# A helical minibinder on an acyl-CoA thioesterase

The binder covers a stretch of β-sheet and an adjoining loop on an acyl-CoA thioesterase from Pseudomonadota. This surface combines a nonpolar patch with polar and positively charged surroundings.

The target sequence is: MVDTVGILTEDWAPLRKRSGKVPMSQQKKPVFSMEMDVRWGDMDAMGHVNNTVYFRYMEQARVSWLESLHGSITDLTTGPVIVNARCTFLVPILYPERIVVEVACGPPGRSSFDTYYEIRPAGKPEPLYAEGQSKVVWIGHAAGRSVPVPDAIRALIET

The 84-residue binder starts as: SLLEYIERLQHADEVVREIGLPDVDPNDAFDAVIEVLEIVDDSEDPDNYDFRSPDVLDMLRESGFDEDDQDKIIRAAEIVFRSR

The two are predicted to dock like this:
């Protein structure tokens, strides 16, 4: 059941060839920026944002980015899942604070792409509080397996 | 189940990172592993499938992986498949 090379169908699609010139982790495309308030309840007993809460900031920015594309992503039977997440904590965040979370994407594969995050004080270039990464895979609920990244997301990342 | 599939994805991501393909983007390697697993799952007899079948090798060649990377992707897929 193999189609001709380069045909993009639900049965088979070629993977994008890897270039050997630039490490893929350095080809990040900015896609979204979101400001949010640090909540009093985000802090641990020492008065710093709990490290686990950084993942919630990154999640909110990712969800808000994907919601901003809702008119371009019309198939509600598919959606993203996260298969990993990591964060490097560089400078503690203190309440009160307003932060900005900047989201970028690496080049997509057929069903997956990496998201990258930088967290800074809103309105200031420094300091970099944290940086993070997650791998996103697009899932079809009816299919019960991975499906291609929506065209709207692929076009955005690849331009 | 969908939950079991997501656990497979998490495991595949881990295995790809542990095997290491230094000249390949980990995302491209992950996608290739998942596509090998889909070929196997859609086969007539997944439990006895030859992971070096023409279908798998042709897909990997069309994707631009050299033979060493193809071997690692196939090995990663076998590891993930057998841990199900």
């Amino acid at each position: 059941m193999v189609d001709t090379v380069g045909i993009l169908t639900e049965d088979w699609a070629p993977l994008r060839k890897r270039s050997g010139k630039v490490p893929m982790s350095q080809q990040k495309k900015p896609v979204f920026s979101m400001e949010m308030d640090v909540r009093w309840g985000d802090m641990d007993a020492m008065g710093h944002v709990n490290n686990t809460v950084y993942f919630r900031y990154m999640e909110q920015a990712r969800v808000s980015w994907l919601e901003s594309l809702h008119g371009s992503i019309t198939d509600l039977t598919t959606g993203p899942v996260i298969v990993n997440a990591r964060c490097t904590f560089l400078v503690p965040i203190l309440y009160p604070e307003r932060i900005v979370v900047e989201v970028a994407c690496g080049p997509p594969g057929r069903s997956s792409f990496d998201t990258y995050y930088e967290i800074r004080p809103a309105g200031k270039p420094e300091p970099l509080y944290a940086e993070g990464q997650s791998k996103v895979v697009w899932i079809g609920h009816a299919a019960g397996r991975s499906v291609p990244v929506p065209d709207a997301i692929r076009a955005l990342i690849e331009t | 189940s969908l939950l079991e599939y997501i656990e497979r994805l998490q495991h595949a991501d881990e295995v790809v990172r542990e095997i290491g393909l230094p000249d390949v983007d980990p995302n491209d390697a992950f996608d290739a592993v998942i596509e090998v697993l889909e070929i196997v799952d859609d086969s007539e007899d997944p439990d006895n499938y030859d992971f070096r079948s023409p279908d798998v090798l042709d897909m990997l060649r069309e994707s631009g992986f050299d033979e060493d990377d193809q071997d690692k992707i196939i090995r990663a897929a076998e590891i993930v498949f057998r841990s199900r």

Binder helix 1 lies across the target's Val81, Val83, Val137 and Ile139. Helix 2 runs from the target's Gly109–Ser112 segment to Arg145 and Ser146. All structures and outcomes here come from calculation, and none from measurement. Each variant carries replacements in the binder and is compared with the parent sequence, the best design up to that point.

## Helix 2 and the valine patch

The first variant changes glutamate 35 to serine and aspartate 41 to proline, and is predicted to be tolerated. Glu35 forms a salt bridge with the target's Arg110, whereas Ser35 rests against Trp12 and Leu15. Position 41 gives up only a faint contact with the target's Arg145. Binder Asp42 loses its salt bridge to that arginine while Asp28 gains one to the target's Arg16, so gains may offset losses. The parent sequence stays.

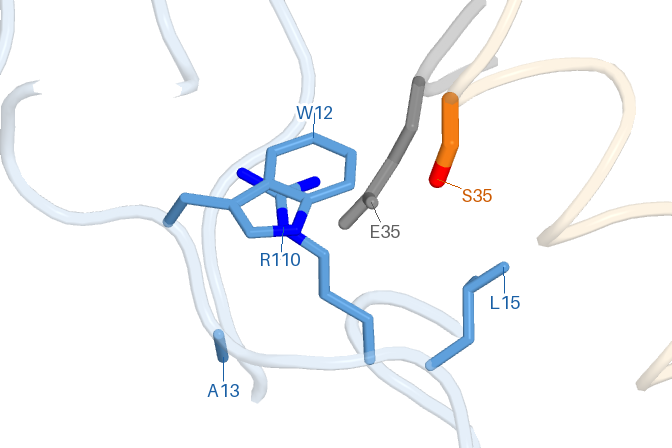
Glutamate 35 to serine near the target's Trp12, Leu15 and Arg110, with the old side chain gray, the new one orange and target residues blue. In every panel, a dashed line is a polar contact in that particular model; the description keeps to bonds found in a majority of the models.

Changing leucine 9 to phenylalanine and valine 24 to isoleucine is predicted to improve binding. Leu9 touches the target's Val83 and Val137, and the larger ring also reaches Val81 and Ile139. Ile24 has no lasting target contact. The binder shifts, and its Gln10 gains a hydrogen bond to the backbone of Val83. Fuller coverage of the nonpolar patch is a plausible cause, although neither replacement is tested alone. This variant becomes the parent sequence.

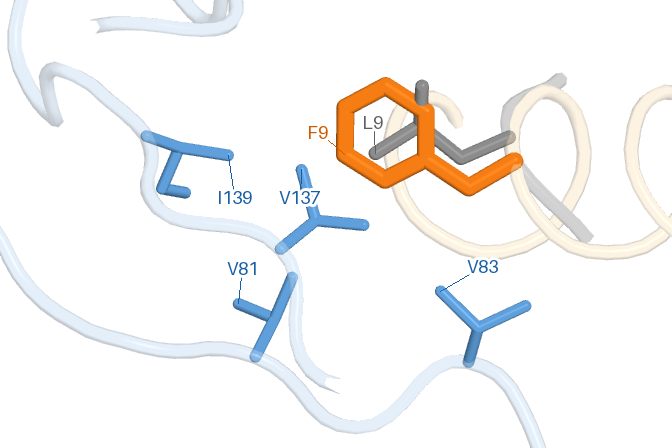
Leucine 9 to phenylalanine among the target's Val81, Val83, Val137 and Ile139.

## The Arg110 loop and the Arg145 strand

Aspartate 31 to glutamate is disfavored by the calculation. Asp31 sits against the target's Gly109–Ser112 segment, hydrogen bonding to backbone groups and both serines. Glu31 keeps these bonds, but binder Gln10 loses its bond to Val83 and Glu38 no longer packs against Ser146. The extra methylene may let the carboxylate fit only at a cost to contacts elsewhere.

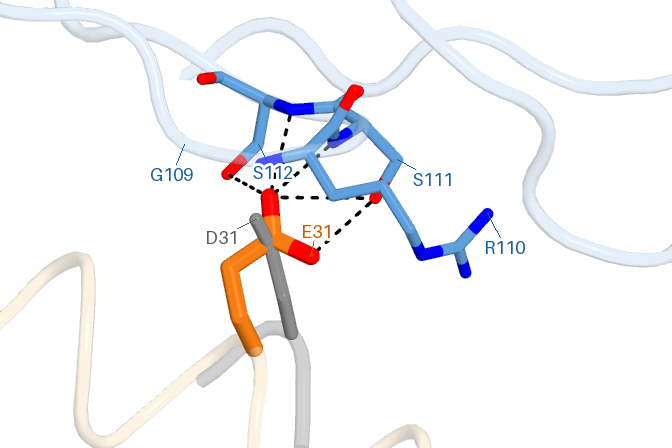
Aspartate 31 to glutamate beside the target's Gly109, Arg110, Ser111 and Ser112.

Together, glutamate 38 to glycine and aspartate 42 to glutamate are predicted to destabilize the complex. Glu38 lies against the target's Arg145 and hydrogen bonds to both the backbone and side chain of Ser146. Glycine loses those bonds and is also a poor helix former. Glu42 retains the salt bridge to Arg145, which makes position 38 the likelier cause, though the binder also shifts.

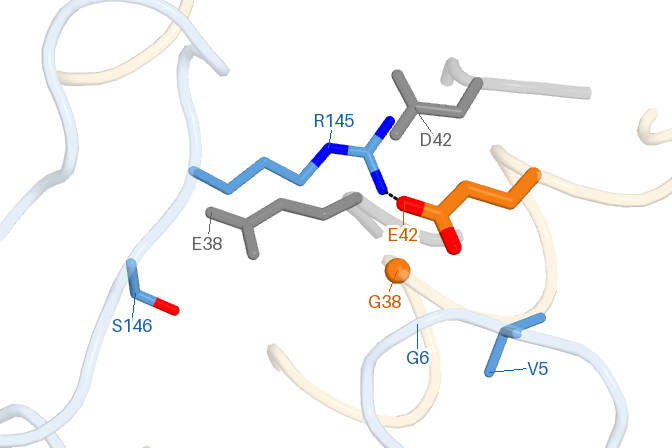
Glutamate 38 to glycine and aspartate 42 to glutamate, with the target's Arg145 and Ser146.

## Helix 3 and the end of helix 2

Glutamate 62 to glutamine leaves predicted binding essentially unchanged. Neither side chain at this helix 3 position holds a contact with the target, so the charge probably matters little. The replacement is not kept.

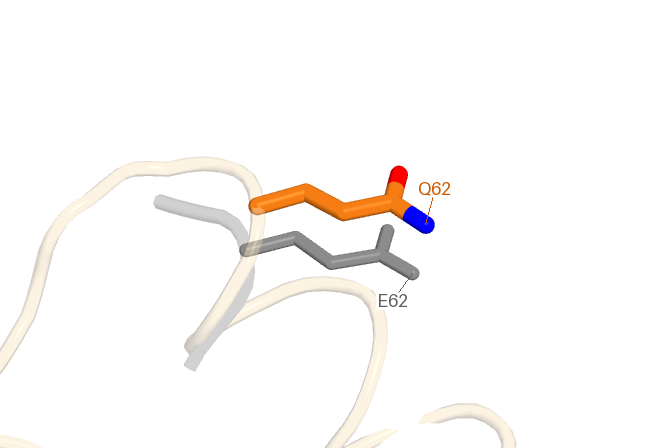
Glutamate 62 to glutamine, with no target residue near enough to be drawn.

A variant with glutamate 35 to tyrosine and aspartate 41 to glutamate is predicted to be tolerated. Position 35 trades its salt bridge with the target's Arg110 for packing against Trp12. The longer Glu41 forms a salt bridge with Arg145, which aspartate only grazes. These exchanges appear to balance, and the parent sequence is retained.

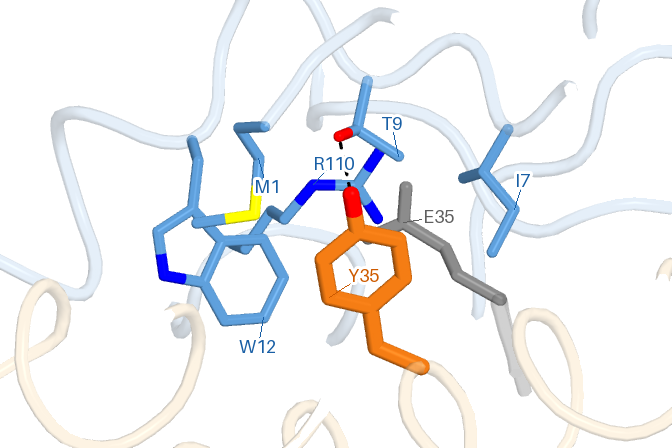
Glutamate 35 to tyrosine, with the target's Trp12 and Arg110.

On its own, aspartate 42 to glutamine is predicted to impair binding. The salt bridge to the target's Arg145 gives way to a glancing contact. The binder moves, and its Asn27 loses a hydrogen bond to Ser112. An amide cannot supply the negative charge that arginine attracts, which suggests that this ion pair helps position helix 2.

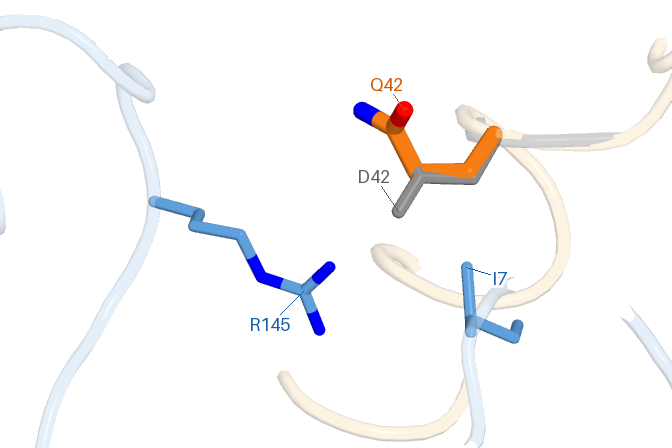
Aspartate 42 to glutamine near the target's Ile7 and Arg145, with the old binder superimposed on the new pose.

## The sheet and its charged border

The calculation disfavors the combination of phenylalanine 9 to methionine and phenylalanine 30 to tyrosine. Met9 keeps the target's Val137 and Ile139 but leaves Val81 and Val83, and binder Gln10 loses its backbone hydrogen bond to Val83. Tyr30 touches Ser112, Lys135 and Val137, just as Phe30 does. Weaker contact around Val83 may be responsible, but a cost from the added hydroxyl cannot be excluded.

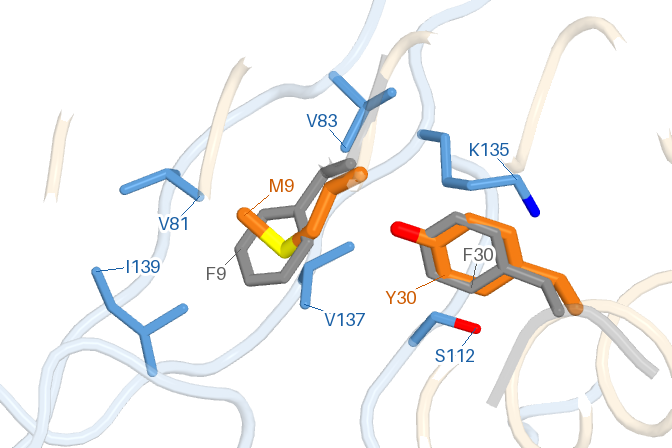
Phenylalanine 9 to methionine and phenylalanine 30 to tyrosine, with the target's Val81, Val83, Ser112, Lys135, Val137 and Ile139.

Isoleucine 34 to methionine with glutamate 35 to arginine is predicted to be severely damaging. Arg35 puts a positive charge beside the target's Arg110, where glutamate offers a salt bridge. Met34 loses isoleucine's faint contact with Ser146, and the binder shifts. Since variants with serine or tyrosine at position 35 are tolerated, repulsion is a likelier explanation than loss of the bridge alone.

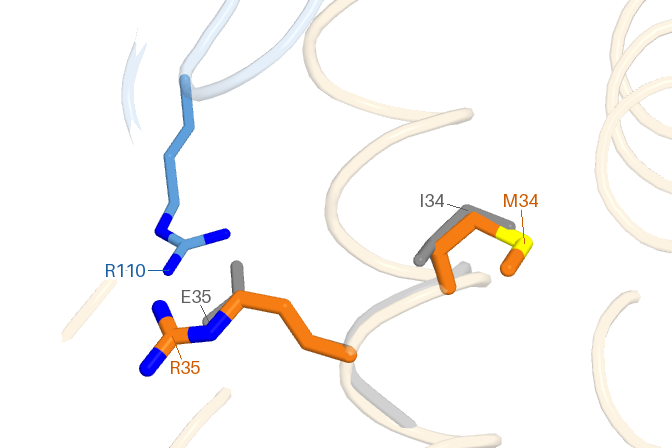
Isoleucine 34 to methionine and glutamate 35 to arginine near the target's Arg110, with the old binder overlaid on the new pose.

The next variant combines isoleucine 6 to arginine, aspartate 13 to arginine, arginine 17 to tyrosine and aspartate 42 to asparagine, and is strongly disfavored by the calculation. No reliable binding arrangement emerges, so only the old contacts can guide us. Ile6 grazes the target's Val81, Asp13 hydrogen bonds to Asn84 beside Lys135, and Asp42 pairs with Arg145. Removing Arg17 could ease repulsion from Arg86 and Lys135, but the variant also adds two arginines and removes two acids facing a basic surface. No single replacement can be blamed.

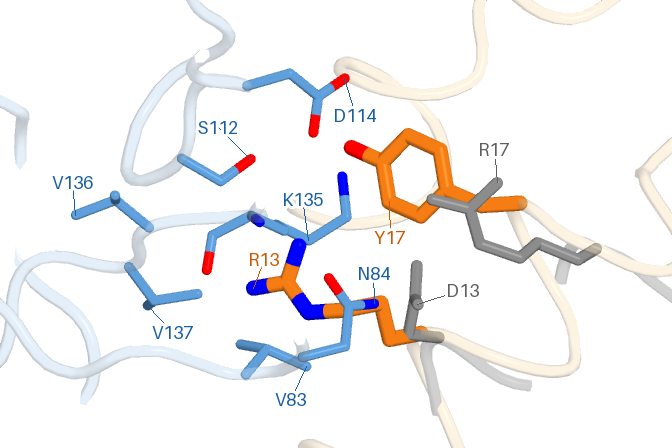
Aspartate 13 to arginine and arginine 17 to tyrosine, overlaid on the earlier design's pose with the target's Val83, Asn84, Asp114 and Lys135.

Changing tyrosine 5 to aspartate, phenylalanine 9 to tyrosine, aspartate 13 to asparagine and arginine 17 to leucine is predicted to impair binding greatly. Again the binder has no dependable placement. In the parent sequence, Tyr5 packs against the target's Gly144 and bonds to its backbone, while Phe9 covers the valine patch. Losing the first ring, adding a hydroxyl to the second and neutralizing Asp13 near Lys135 could each contribute, outweighing any relief from removing Arg17.

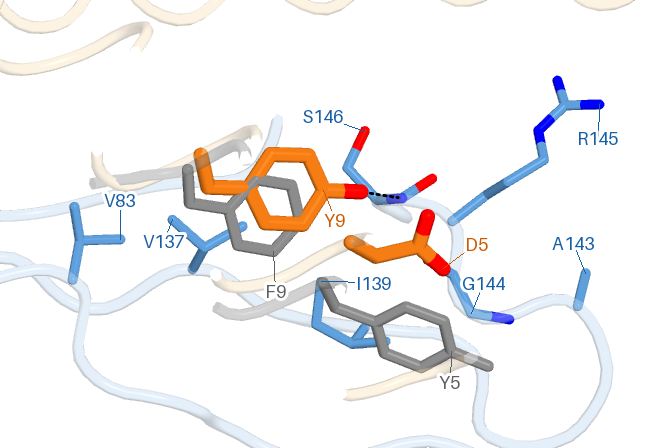
Tyrosine 5 to aspartate and phenylalanine 9 to tyrosine, with the target's Val83, Val137, Ile139 and Gly144.

## Around Arg110 and the binder's first loop

Aspartate 31 to glutamine plus glutamate 35 to glutamine is predicted to destabilize the complex. Gln31 preserves the hydrogen bonds to the target's Arg110–Ser112 segment, but Gln35 only brushes Arg110, and the binder shifts. Both negative charges near that arginine are gone, and position 31 is again longer. Either could explain the result.

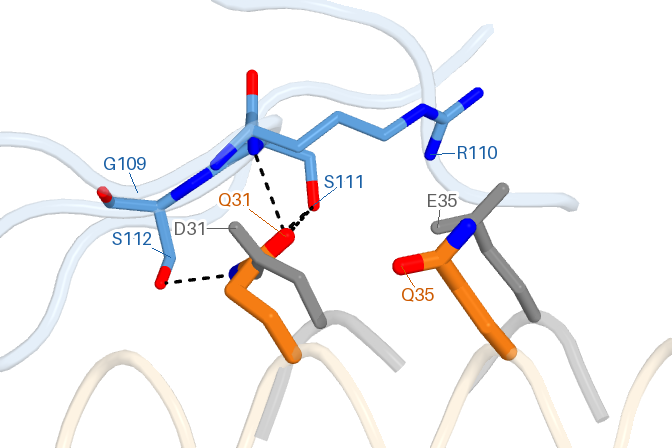
Aspartate 31 to glutamine and glutamate 35 to glutamine at the target's Gly109–Ser112 segment.

Aspartate 25 to leucine is predicted to be advantageous. In the parent sequence, this loop aspartate has no persistent target contact, and leucine merely skims the target's Ser19. Binder Asn27 gains packing against Ser112. These small differences do not clearly explain the improvement. Leu25 is carried forward in the new parent sequence.

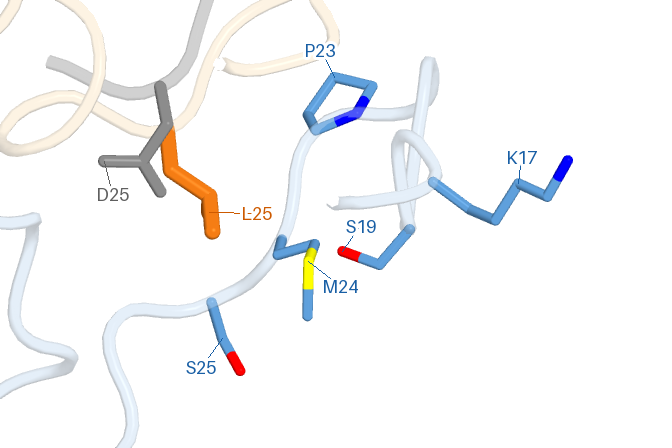
Aspartate 25 to leucine near the target's Lys17, Ser19, Pro23 and Met24.

Pairing aspartate 31 to glutamate with glutamate 35 to leucine is predicted to be highly damaging. Glu31 keeps its hydrogen bonds, but Leu35 makes little contact with the target's Arg110 and cannot form a salt bridge. As the binder shifts, Phe9 leaves the target's Val81, Gln10 loses its bond to Val83, and Asp13 loses a salt bridge to Lys135. Glu31 is already disfavored alone, and removing the neighboring ion pair may compound its effect.

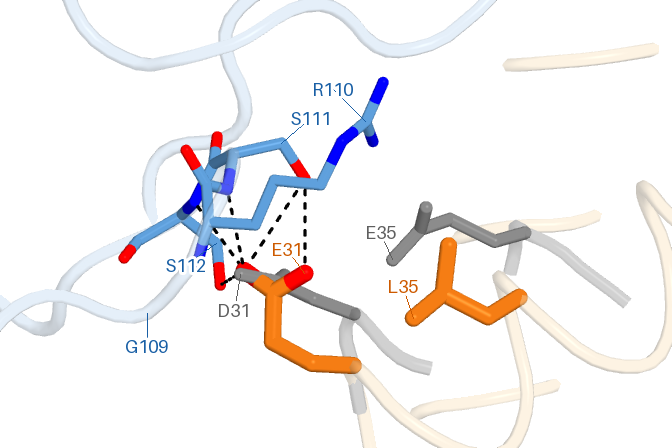
Aspartate 31 to glutamate and glutamate 35 to leucine beside the target's Gly109, Arg110, Ser111 and Ser112.

A variant combining phenylalanine 9 to leucine, isoleucine 24 to valine, isoleucine 34 to valine and glutamate 35 to leucine is predicted to stabilize the complex. The first two replacements restore starting residues. Leu9 contracts its reach to the target's Val83 and Val137, position 24 still has no stable contact, and position 34 still grazes Ser146. With Asp31 in place, Leu35 packs against the target's Leu15 and Arg110. The binder shifts, its Ser63 also meets Leu15, and its Tyr5 bonds to the Ser146 backbone. The new packing may outweigh the lost salt bridge, but the credit belongs to the whole set, which is kept.

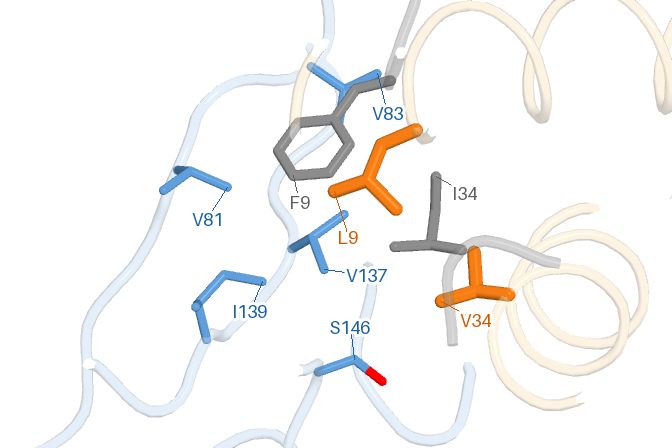
Phenylalanine 9 to leucine and isoleucine 34 to valine, with the target's Val81, Val83, Val137, Ile139 and Ser146.

## The whole interface

That variant is the best overall, with a confidently modelled interface and much better predicted binding than the starting design. It differs from the start only at Leu25, Val34 and Leu35.

Its sequence is: SLLEYIERLQHADEVVREIGLPDVLPNDAFDAVVLVLEIVDDSEDPDNYDFRSPDVLDMLRESGFDEDDQDKIIRAAEIVFRSR

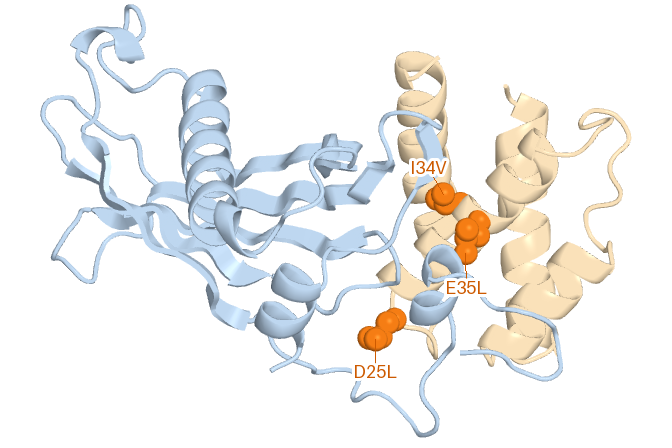
The final complex, with the target pale blue, the binder pale orange and side chains that differ from the start as orange spheres.

The predictions favor a nonpolar center made of leucine or phenylalanine at binder position 9, over the target's Val83 and Val137, with Phe30 alongside. Around it, binder Tyr5 and Glu38 hydrogen bond to the target's Ser146, Gln10 to the Val83 backbone, Asp13 to Asn84, and Asn27 to Ser112, Asp114 and Lys135.

The clearest preferences are for the short aspartate at binder position 31, against the target's Gly109–Ser112 segment, and for an acid at position 42, opposite Arg145. Leucine is favored at loop position 25, where it finally rests on the target's Val22. Position 35 is more permissive, and in the right setting can use leucine to reach the target's Leu15.

The calculations argue against lengthening position 31 or neutralizing position 42. With less certainty, because these replacements come in combinations, they also discourage glycine at position 38, methionine at position 9, and positive charge facing the target's Arg110 or Lys135.